# An antibody Fv against a response regulator receiver

An aspartate stands out on the response regulator receiver from Methanosarcinaceae: it places a negative charge between a phenylalanine and a leucine, just where a loop meets a helix. We follow a series of antibody Fv variants at this site. Every structure and binding outcome here is computed, and none is measured.

Target sequence: MPEILIVEDNLLNLVIEADLLKSCGYDPKKAKNGFEALEVLSKVKVDLVLMDMELPKMHGLELLQRIKCNPETQGIRVVAVTGHCDPESEQEFLKAGCHAVLSKPINFDLFGAQVKEFLTATNSPG

Starting Fv: VH: QVQLVQSGAEVKKPGASVKVSCKAFGYTSTNYVTHWVRQAPGQGLEWVGWILLSSGETRYAQKFQGRVTMTRDTSISTAYMELSRLRSDDTAVYYCARDRLFKTGRDISWGQGTMVTVSS VL: DIQMTQSPSSVSASVGDRVTIACQASQYISTYLNWYQQRPGKAPQLLIYAASKLKSGVPSRFSGSGSGTDFTLTINSLQPEDFATYYCQQILFSPYTFGGGTKLEIK

Backbone model:
Amino acid sequence: MPEILIVEDNLLNLVIEADLLKSCGYDPKKAKNGFEALEVLSKVKVDLVLMDMELPKMHGLELLQRIKCNPETQGIRVVAVTGHCDPESEQEFLKAGCHAVLSKPINFDLFGAQVKEFLTATNSPG
Amino acid sequence: QVQLVQSGAEVKKPGASVKVSCKAFGYTSTNYVTHWVRQAPGQGLEWVGWILLSSGETRYAQKFQGRVTMTRDTSISTAYMELSRLRSDDTAVYYCARDRLFKTGRDISWGQGTMVTVSS
Amino acid sequence: DIQMTQSPSSVSASVGDRVTIACQASQYISTYLNWYQQRPGKAPQLLIYAASKLKSGVPSRFSGSGSGTDFTLTINSLQPEDFATYYCQQILFSPYTFGGGTKLEIK
Repeated sequence: MPEILIVEDNLLNLVIEADLLKSCGYDPKKAKNGFEALEVLSKVKVDLVLMDMELPKMHGLELLQRIKCNPETQGIRVVAVTGHCDPESEQEFLKAGCHAVLSKPINFDLFGAQVKEFLTATNSPG
Repeated sequence: QVQLVQSGAEVKKPGASVKVSCKAFGYTSTNYVTHWVRQAPGQGLEWVGWILLSSGETRYAQKFQGRVTMTRDTSISTAYMELSRLRSDDTAVYYCARDRLFKTGRDISWGQGTMVTVSS
Repeated sequence: DIQMTQSPSSVSASVGDRVTIACQASQYISTYLNWYQQRPGKAPQLLIYAASKLKSGVPSRFSGSGSGTDFTLTINSLQPEDFATYYCQQILFSPYTFGGGTKLEIK
């Protein structure tokens, strides 16, 4: 079973995302900020990070840089979850090392299928 | 830019089945959702279901569950919708609409529509 | 299922008028609401996504507002080509229900 980490500061969104993934057979780890995320990553081998790019205390781009600059975590797929889905922002996140960008608010109906695609795709989703 | 071309008009009797095709031109990516939407003459739009081009996973409106089957053939970029046990109130224009899987709702392309007439 | 209630069902207006169309969801849908224009005999066309964002190529006289359950589409300075039927659609959770439509007629 793939290990998924959700990084989301809004507690309602975090619960919704976690519950949707549980309904799809996953058991995600949760973090409310970048420091919690790094703590989880130091203890658990994670296959996918779903990262809100607008986090308190540590901006999502900084968290992404820390993940990608650490040899033990640089191979983890990181998907940016953001309301800033204009082409310029999307290019910035992909260039910084994100595997994909997922728009907010999340689509309750498609979220499980979207995550499954991130876990199984061999190429970056465009 | 995606162009969606649907199969031609169909006339069917009650109890029959119809299969409508929707071929995409311009892109070969599989990161799309194809929706099917119908519109009875003089009426509004009604969502039938979606199919993921990549996996073939489907979701149907409960009203059509058991009568609709959506499939796809990625080698020719084509989605299909089959509706069985047709009745007169299935008479409608059936549209396919294609949306991006990871940025839903933002850039939706529509086919030209396929008129399906069910009459005795 | 999420019911989408549009009002009015039809409106008559003159070129140059400002028109507003309302759409109400039976439960919260955040900003997962699209607006479509459908000209007679044609497929629907996306106008506005995420409640307020204009699709590329859509004239700036169109605007959308709202979040949660109450949404509006506004057409400023109505043009002859705006004569059509307009639909809202929620896209948060299946079935992706449409409003009943608003037919905009030239006076």

Binder residues are marked VH or VL, and unmarked residues belong to the target. Numbering is sequential along each chain and follows no antibody scheme. Each round is compared with the parent sequence, meaning the best design so far.

The aspartate is Asp109. In the starting model it forms a salt bridge with VH Arg59 and hydrogen bonds with VH Trp50, VL Ser94 and VL Tyr96. CDR-H3 reaches Glu90, the strand around Ser103 and the helix bearing Gln114, Glu117 and Phe118, while CDR-L1 meets the loop at Pro105.

## 1. VL Tyr32Phe

The VL Tyr32Phe variant is at parity with the parent sequence in predicted affinity. In CDR-L1, the tyrosine rests against Pro105 and Ile106 and hydrogen-bonds to the Ile106 backbone. Phenylalanine keeps the packing but lacks the hydroxyl, so that bond appears to add little on balance. The tyrosine stays.

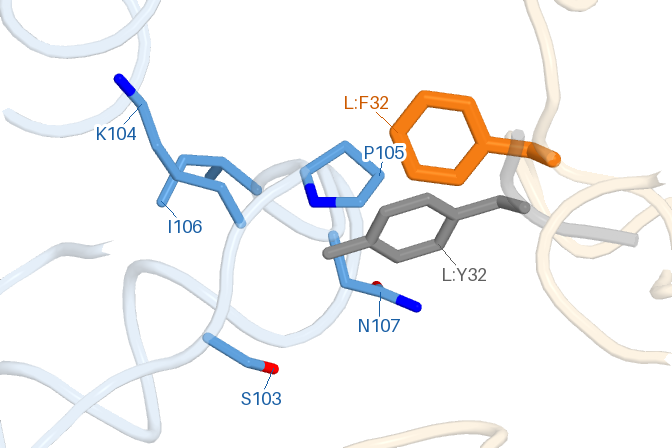
VL Tyr32Phe near Pro105 and Ile106, with the old side chain in gray, the new one in orange and target residues in blue. Each close-up shows one of several predicted models, with close polar atoms joined by dashes; the description keeps to bonds found in a majority of the models.

## 2. VL Ser30Gly

The predicted effect of VL Ser30Gly on binding is neutral. Neither residue keeps steady contact with the target from this CDR-L1 position. Elsewhere, VH Asn31 leaves Pro125 and VH Trp50 loses its hydrogen bond to Asp109, at no evident cost. The parent sequence is unchanged.

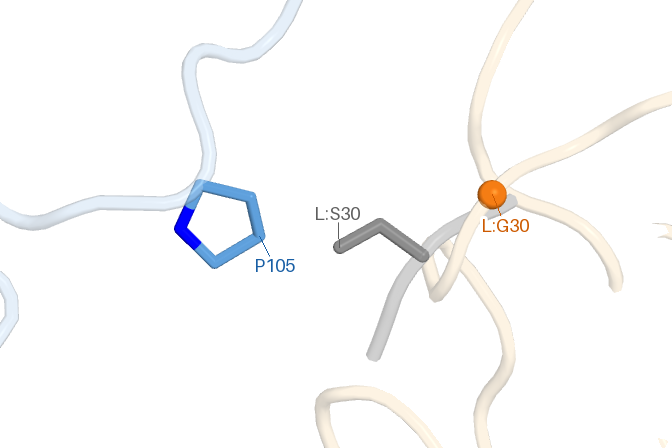
VL Ser30Gly, shown with target Pro105.

## 3. VH Arg59Gly and VL Phe93Tyr

With VH Arg59Gly and VL Phe93Tyr, the Fv is predicted to bind far less tightly than the parent sequence. Beforehand, the CDR-H2 arginine pairs with Asp109 and the CDR-L3 phenylalanine lies against Phe108. The variant cannot be placed reliably, so its contacts are unknown. Losing the salt bridge is a plausible cause, but the added hydroxyl may matter too. Neither replacement is kept.

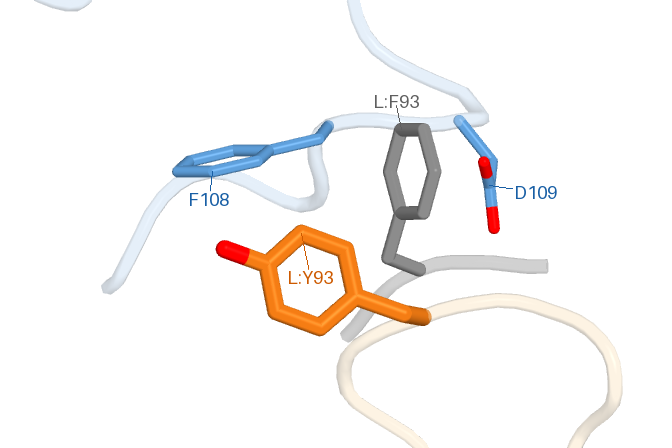
VL Phe93Tyr beside target Phe108 and Asp109.

## 4. VH Asn31Ile and VH Phe102Met

Combining VH Asn31Ile with VH Phe102Met leaves predicted affinity about level. In CDR-H1, isoleucine touches Glu117 where asparagine touches Pro125. In CDR-H3, methionine preserves the phenylalanine's packing against Gln114, Glu117 and Phe118, but gives up Leu102, Pro125 and the backbone pairing with Ser103.

Meanwhile VH Leu101 gains contact with Leu110 and Ala113, VH Arg106 gains a salt bridge to Glu90, and VH Trp50 loses its bond to Asp109. These shifts may offset one another. The parent sequence stands.

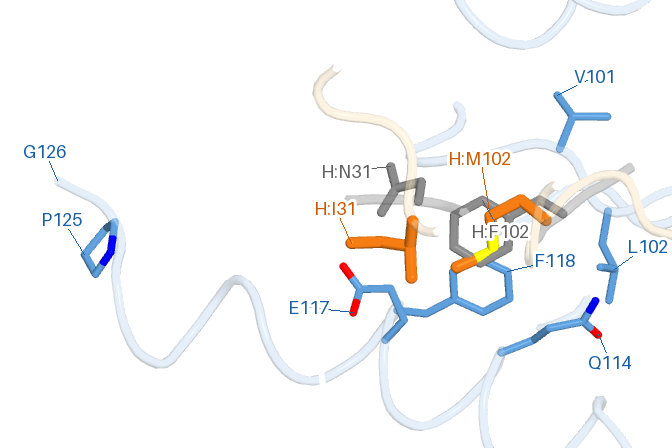
VH Phe102Met and VH Asn31Ile, with target residues including Gln114, Glu117, Phe118 and Pro125.

## 5. VH Leu52Ile

The effect of VH Leu52Ile on computed binding is a large improvement. Leucine at this CDR-H2 position only grazes Leu110 and Ala113, whereas isoleucine settles against Leu110. Around neighbouring Asp109, VH Arg59 adds packing and VL Ser94 adds a backbone hydrogen bond, while the VH Trp50 bond is lost.

The two side chains are isomers, so shape is the likely explanation. Isoleucine branches closer to the backbone, which may put its nonpolar bulk where the helix can meet it. This variant becomes the parent sequence.

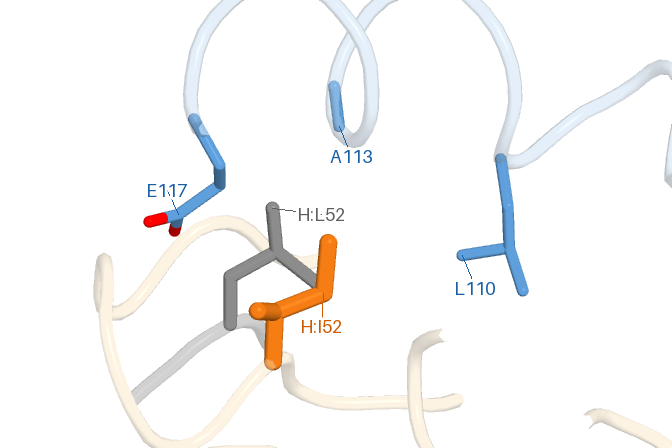
VH Leu52Ile beside target Leu110, Ala113 and Glu117.

## 6. VH Lys103Val and VL Ile91Ser

The Fv carrying VH Lys103Val and VL Ile91Ser is predicted to bind more tightly than the parent sequence. The CDR-H3 lysine lies along Cys85, Glu90 and Ser103 and forms a salt bridge with Glu90. Valine instead makes nonpolar contact with Cys85 and Val101. In CDR-L3, VL position 91 only brushes Asn107 with either side chain.

VH Arg100 now pairs with Glu90. VH Arg106 trades hydrogen bonds to Ser103 and the Lys104 backbone for one to the Cys85 backbone and contact with Pro87, and VH Phe102 leaves Leu102. The CDR-H3 rearrangement may explain the gain, but neither replacement is tested alone. Both are carried forward.

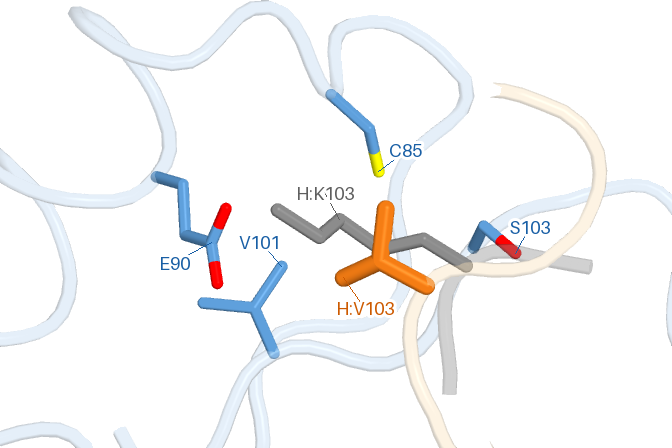
VH Lys103Val among target Cys85, Glu90, Val101 and Ser103.

## 7. VH Arg100Lys

VH Arg100Lys gives roughly the same predicted affinity as the parent sequence. The arginine's salt bridge to Glu90 dwindles to a glancing contact with lysine. Perhaps a nearby positive charge is enough, especially as VH Arg106 also pairs with Glu90 in the parent sequence. Arginine is retained.

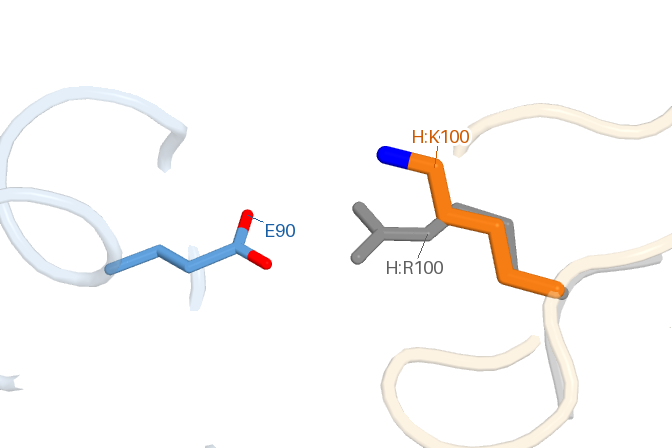
VH Arg100Lys near target Glu90.

## 8. VH Phe102Asp and VL Tyr32Phe

The joint effect of VH Phe102Asp and VL Tyr32Phe is a large reduction in predicted binding. No trustworthy model of the complex emerges. In the parent sequence, VH Phe102 lies against Gln114, Glu117 and Phe118, and VL Tyr32 bonds to the Ile106 backbone.

The VL replacement is neutral alone in round 1, albeit in an earlier parent sequence, so suspicion falls on the aspartate. It would remove a broad nonpolar surface and bring negative charge near Glu117. Both replacements are set aside.

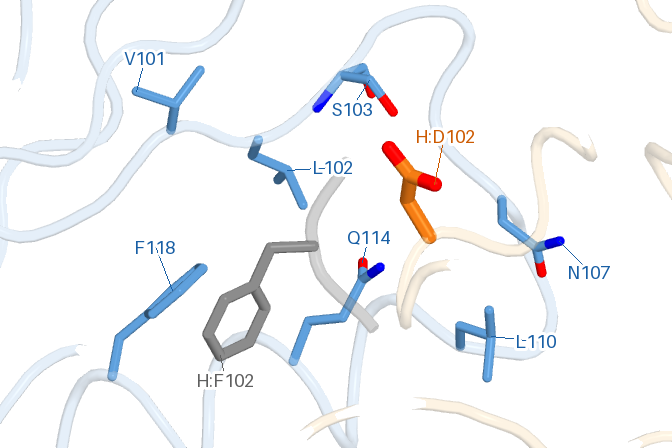
VH Phe102Asp laid onto the earlier design's pose, with target residues including Ser103, Gln114 and Phe118.

## 9. VH Glu57Val

The VH Glu57Val variant is expected to bind about as tightly as the parent sequence. This CDR-H2 glutamate scarcely reaches Ala113, and valine makes no lasting contact. The position seems too peripheral for the lost charge to matter, and glutamate stays.

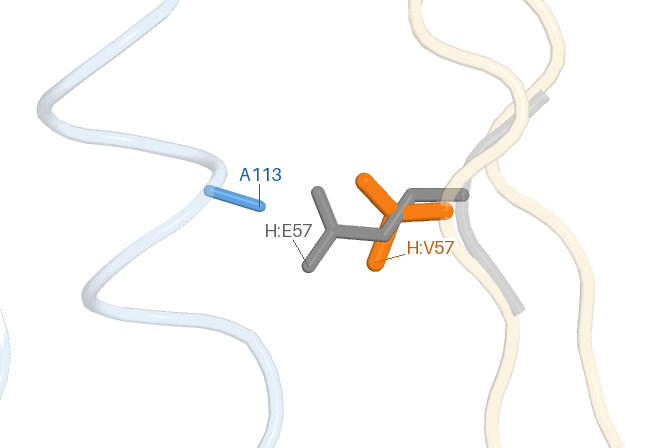
VH Glu57Val, shown with target Ala113.

## 10. VH Leu101Val and VL Tyr32Asp

VH Leu101Val with VL Tyr32Asp brings a large loss of predicted affinity. In the parent sequence, the CDR-H3 leucine leans on Gln114 and bonds to it through its backbone, while the tyrosine covers Pro105 and Ile106. The variant's placement is too uncertain to read contacts from. Valine may be too short, or aspartate costly to bury against the loop, and this round cannot separate the two. Neither is adopted.

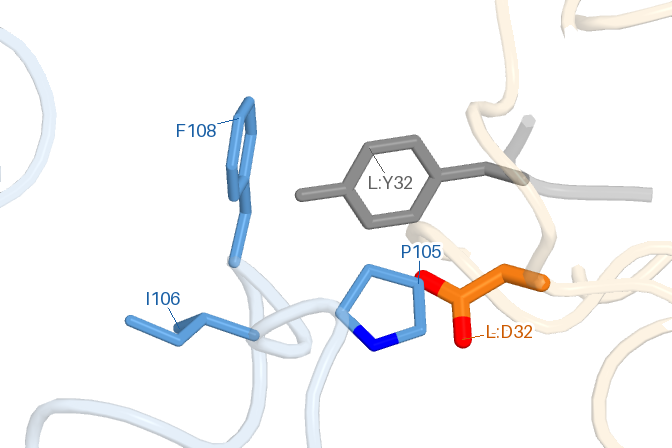
VL Tyr32Asp near target Pro105, Ile106 and Phe108.

## 11. VH Phe102Trp

The effect of VH Phe102Trp on modelled binding is a reduction. Tryptophan keeps the backbone hydrogen bonds to Ser103 and the packing against Gln114, Glu117 and Phe118, and it also reaches Ala100, Leu102 and Pro125. These contacts do not explain the loss, although the larger ring may fit with some strain. Phenylalanine stays.

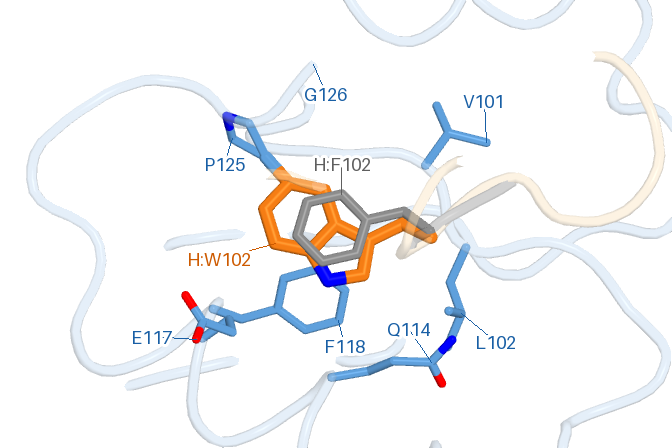
VH Phe102Trp among target residues including Leu102, Gln114, Glu117, Phe118 and Pro125.

## 12. VH Val103Asn

The VH Val103Asn variant is predicted to bind far less tightly than the parent sequence. Asparagine still touches Cys85 and adds a hydrogen bond to its backbone, but the contact with Val101 disappears. An amide must shed water to enter a nonpolar patch, and the new bond probably fails to repay that cost. Valine is retained.

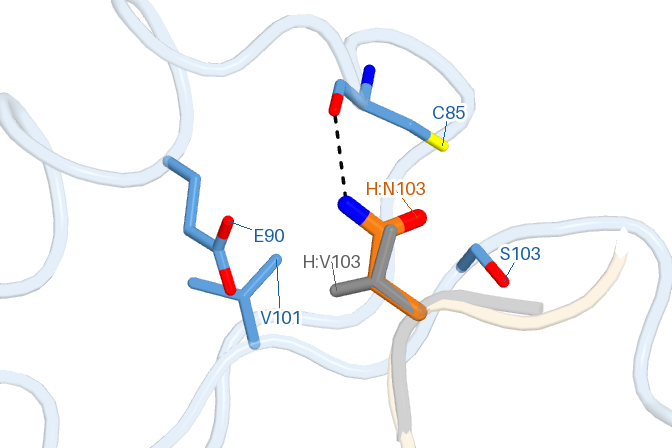
VH Val103Asn with target Cys85, Glu90, Val101 and Ser103.

## 13. VH Arg100Gln and VH Arg106Gly

Pairing VH Arg100Gln with VH Arg106Gly lowers predicted affinity sharply. Both CDR-H3 arginines form salt bridges with Glu90 in the parent sequence, and VH Arg106 also engages Pro87 and the Cys85 backbone. The variant has no dependable binding geometry. Leaving Glu90 without a positive partner may be responsible, though glycine could also loosen the loop. Both arginines stay.

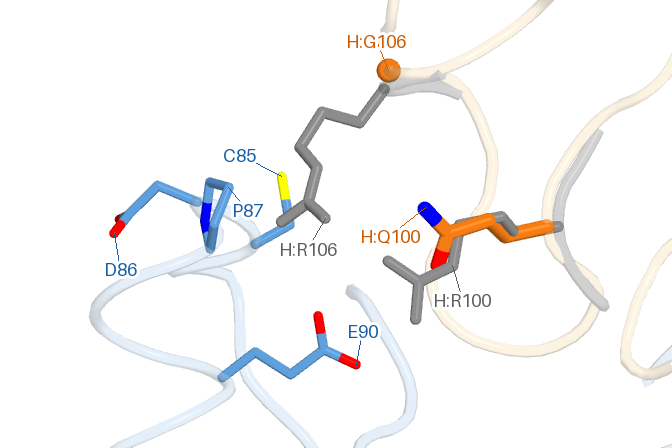
VH Arg100Gln and VH Arg106Gly near target Cys85, Asp86, Pro87 and Glu90.

## 14. VL Tyr32Asn

The effect of VL Tyr32Asn on predicted binding is an improvement. Asparagine gives up packing against Ile106 but keeps the Pro105 contact and the hydrogen bond to the Ile106 backbone. In CDR-L3, the VL Ser91 backbone now bonds to Asn107, and VL Leu92 pairs backbone to backbone with Phe108.

Tyrosine also bonds to Ile106, and phenylalanine does as well without that bond, so it alone cannot explain the gain. More likely, a compact neutral side chain lets CDR-L3 seat better against the target loop. This variant becomes the parent sequence.

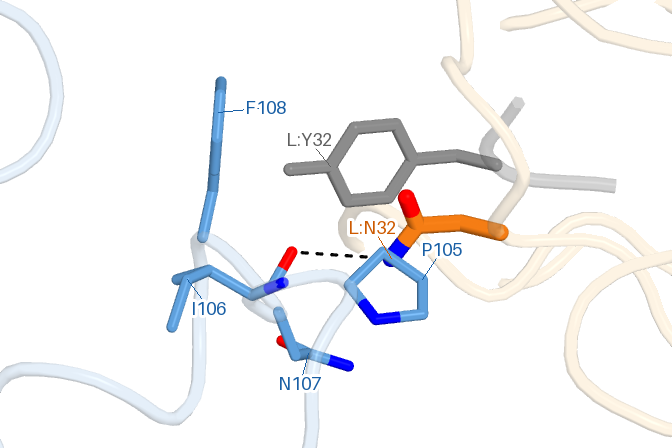
VL Tyr32Asn beside target Pro105, Ile106, Asn107 and Phe108.

## 15. VH Val103His and VL Asn32Ile

With VH Val103His and VL Asn32Ile, the complex is predicted to be less tight than that of the parent sequence. Valine in the current parent sequence touches only Val101. Histidine contacts Cys85, Glu90, Val101 and Ser103, hydrogen-bonding to Glu90, Ser103 and the Val101 backbone. Isoleucine keeps Pro105 but loses the bond to Ile106.

Nearby, VH Phe102 regains Leu102 and VH Arg106 bonds to Ser103, while VH Phe102 and VH Thr104 lose hydrogen bonds to that serine. Histidine may displace useful interactions, isoleucine may suit the loop poorly, or both. Neither is kept.

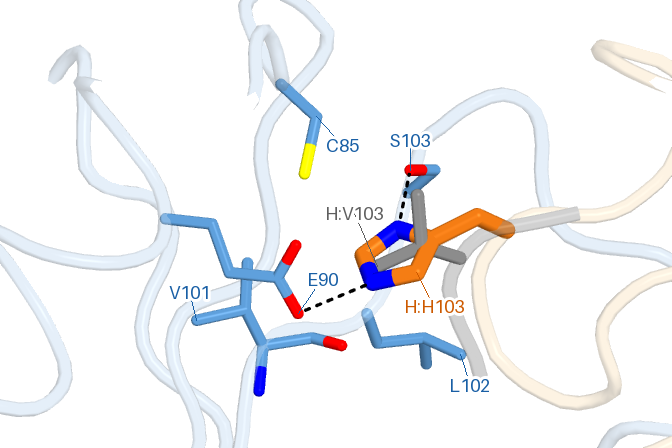
VH Val103His among target Cys85, Glu90, Val101, Leu102 and Ser103.

## 16. VL Asn32Glu

VL Asn32Glu yields a loss of predicted affinity. Glutamate still touches Pro105, but the bond to the Ile106 backbone goes, as do the pairing of VL Leu92 with Phe108 and the contact of VH Leu101 with Glu117. A longer, charged side chain that cannot donate a hydrogen bond probably disturbs the close seating that asparagine allows. Asparagine stays.

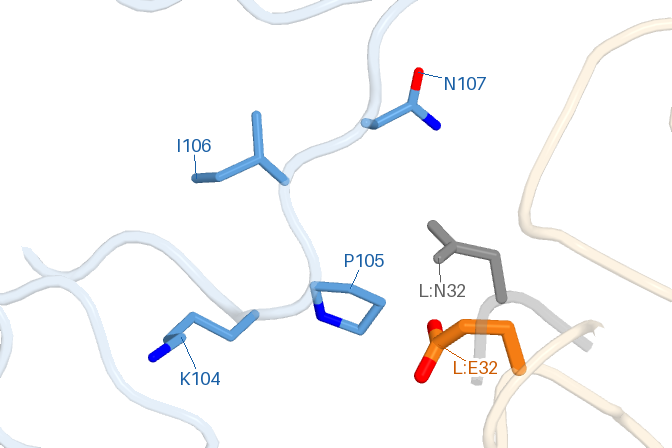
VL Asn32Glu beside target Lys104, Pro105, Ile106 and Asn107.

## The resulting design

The best design overall is the round 14 variant, which carries VH Leu52Ile, VH Lys103Val, VL Tyr32Asn and VL Ile91Ser. Its predicted binding is far better than that of the starting Fv, and its interface is modelled with confidence.

Final Fv: VH: QVQLVQSGAEVKKPGASVKVSCKAFGYTSTNYVTHWVRQAPGQGLEWVGWIILSSGETRYAQKFQGRVTMTRDTSISTAYMELSRLRSDDTAVYYCARDRLFVTGRDISWGQGTMVTVSS VL: DIQMTQSPSSVSASVGDRVTIACQASQYISTNLNWYQQRPGKAPQLLIYAASKLKSGVPSRFSGSGSGTDFTLTINSLQPEDFATYYCQQSLFSPYTFGGGTKLEIK

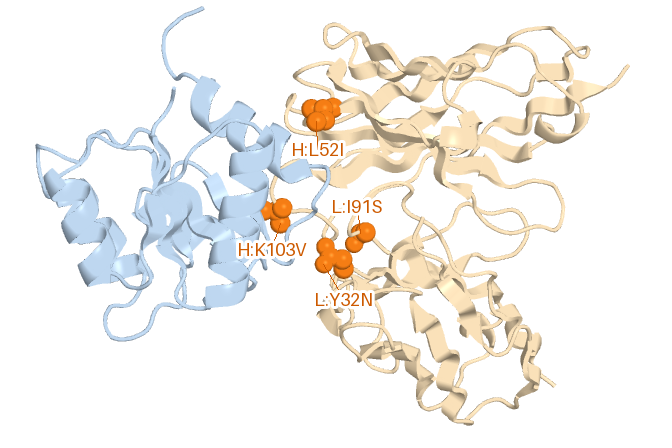
The whole final complex, with the target in pale blue, the binder in pale orange and side chains that differ from the start as orange spheres.

## What this target wants from a binder

The predictions favor nonpolar side chains of well-matched shape: isoleucine at VH 52 against Leu110, valine at VH 103 against Val101, and phenylalanine at VH 102 against Gln114, Glu117 and Phe118. Methionine appears tolerable at VH 102, at least alongside VH Asn31Ile.

They also favor keeping positive partners for the acidic residues. VH Arg59 meets Asp109, supported by hydrogen bonds from VL Ser94 and VL Tyr96. VH Arg100 and VH Arg106 meet Glu90, with lysine acceptable at VH 100. Along the loop from Pro105 to Phe108, the preference is for a compact, neutral asparagine at VL 32, accompanied by backbone hydrogen bonds from CDR-L3.

The predictions argue against asparagine at VH 103, tryptophan at VH 102 and glutamate at VL 32. Paired replacements also warn, less specifically, against aspartate at VH 102 or VL 32 and against stripping away the interface arginines. In these models, a side chain that matches the local shape and polarity tends to do better than one that simply touches more of the target.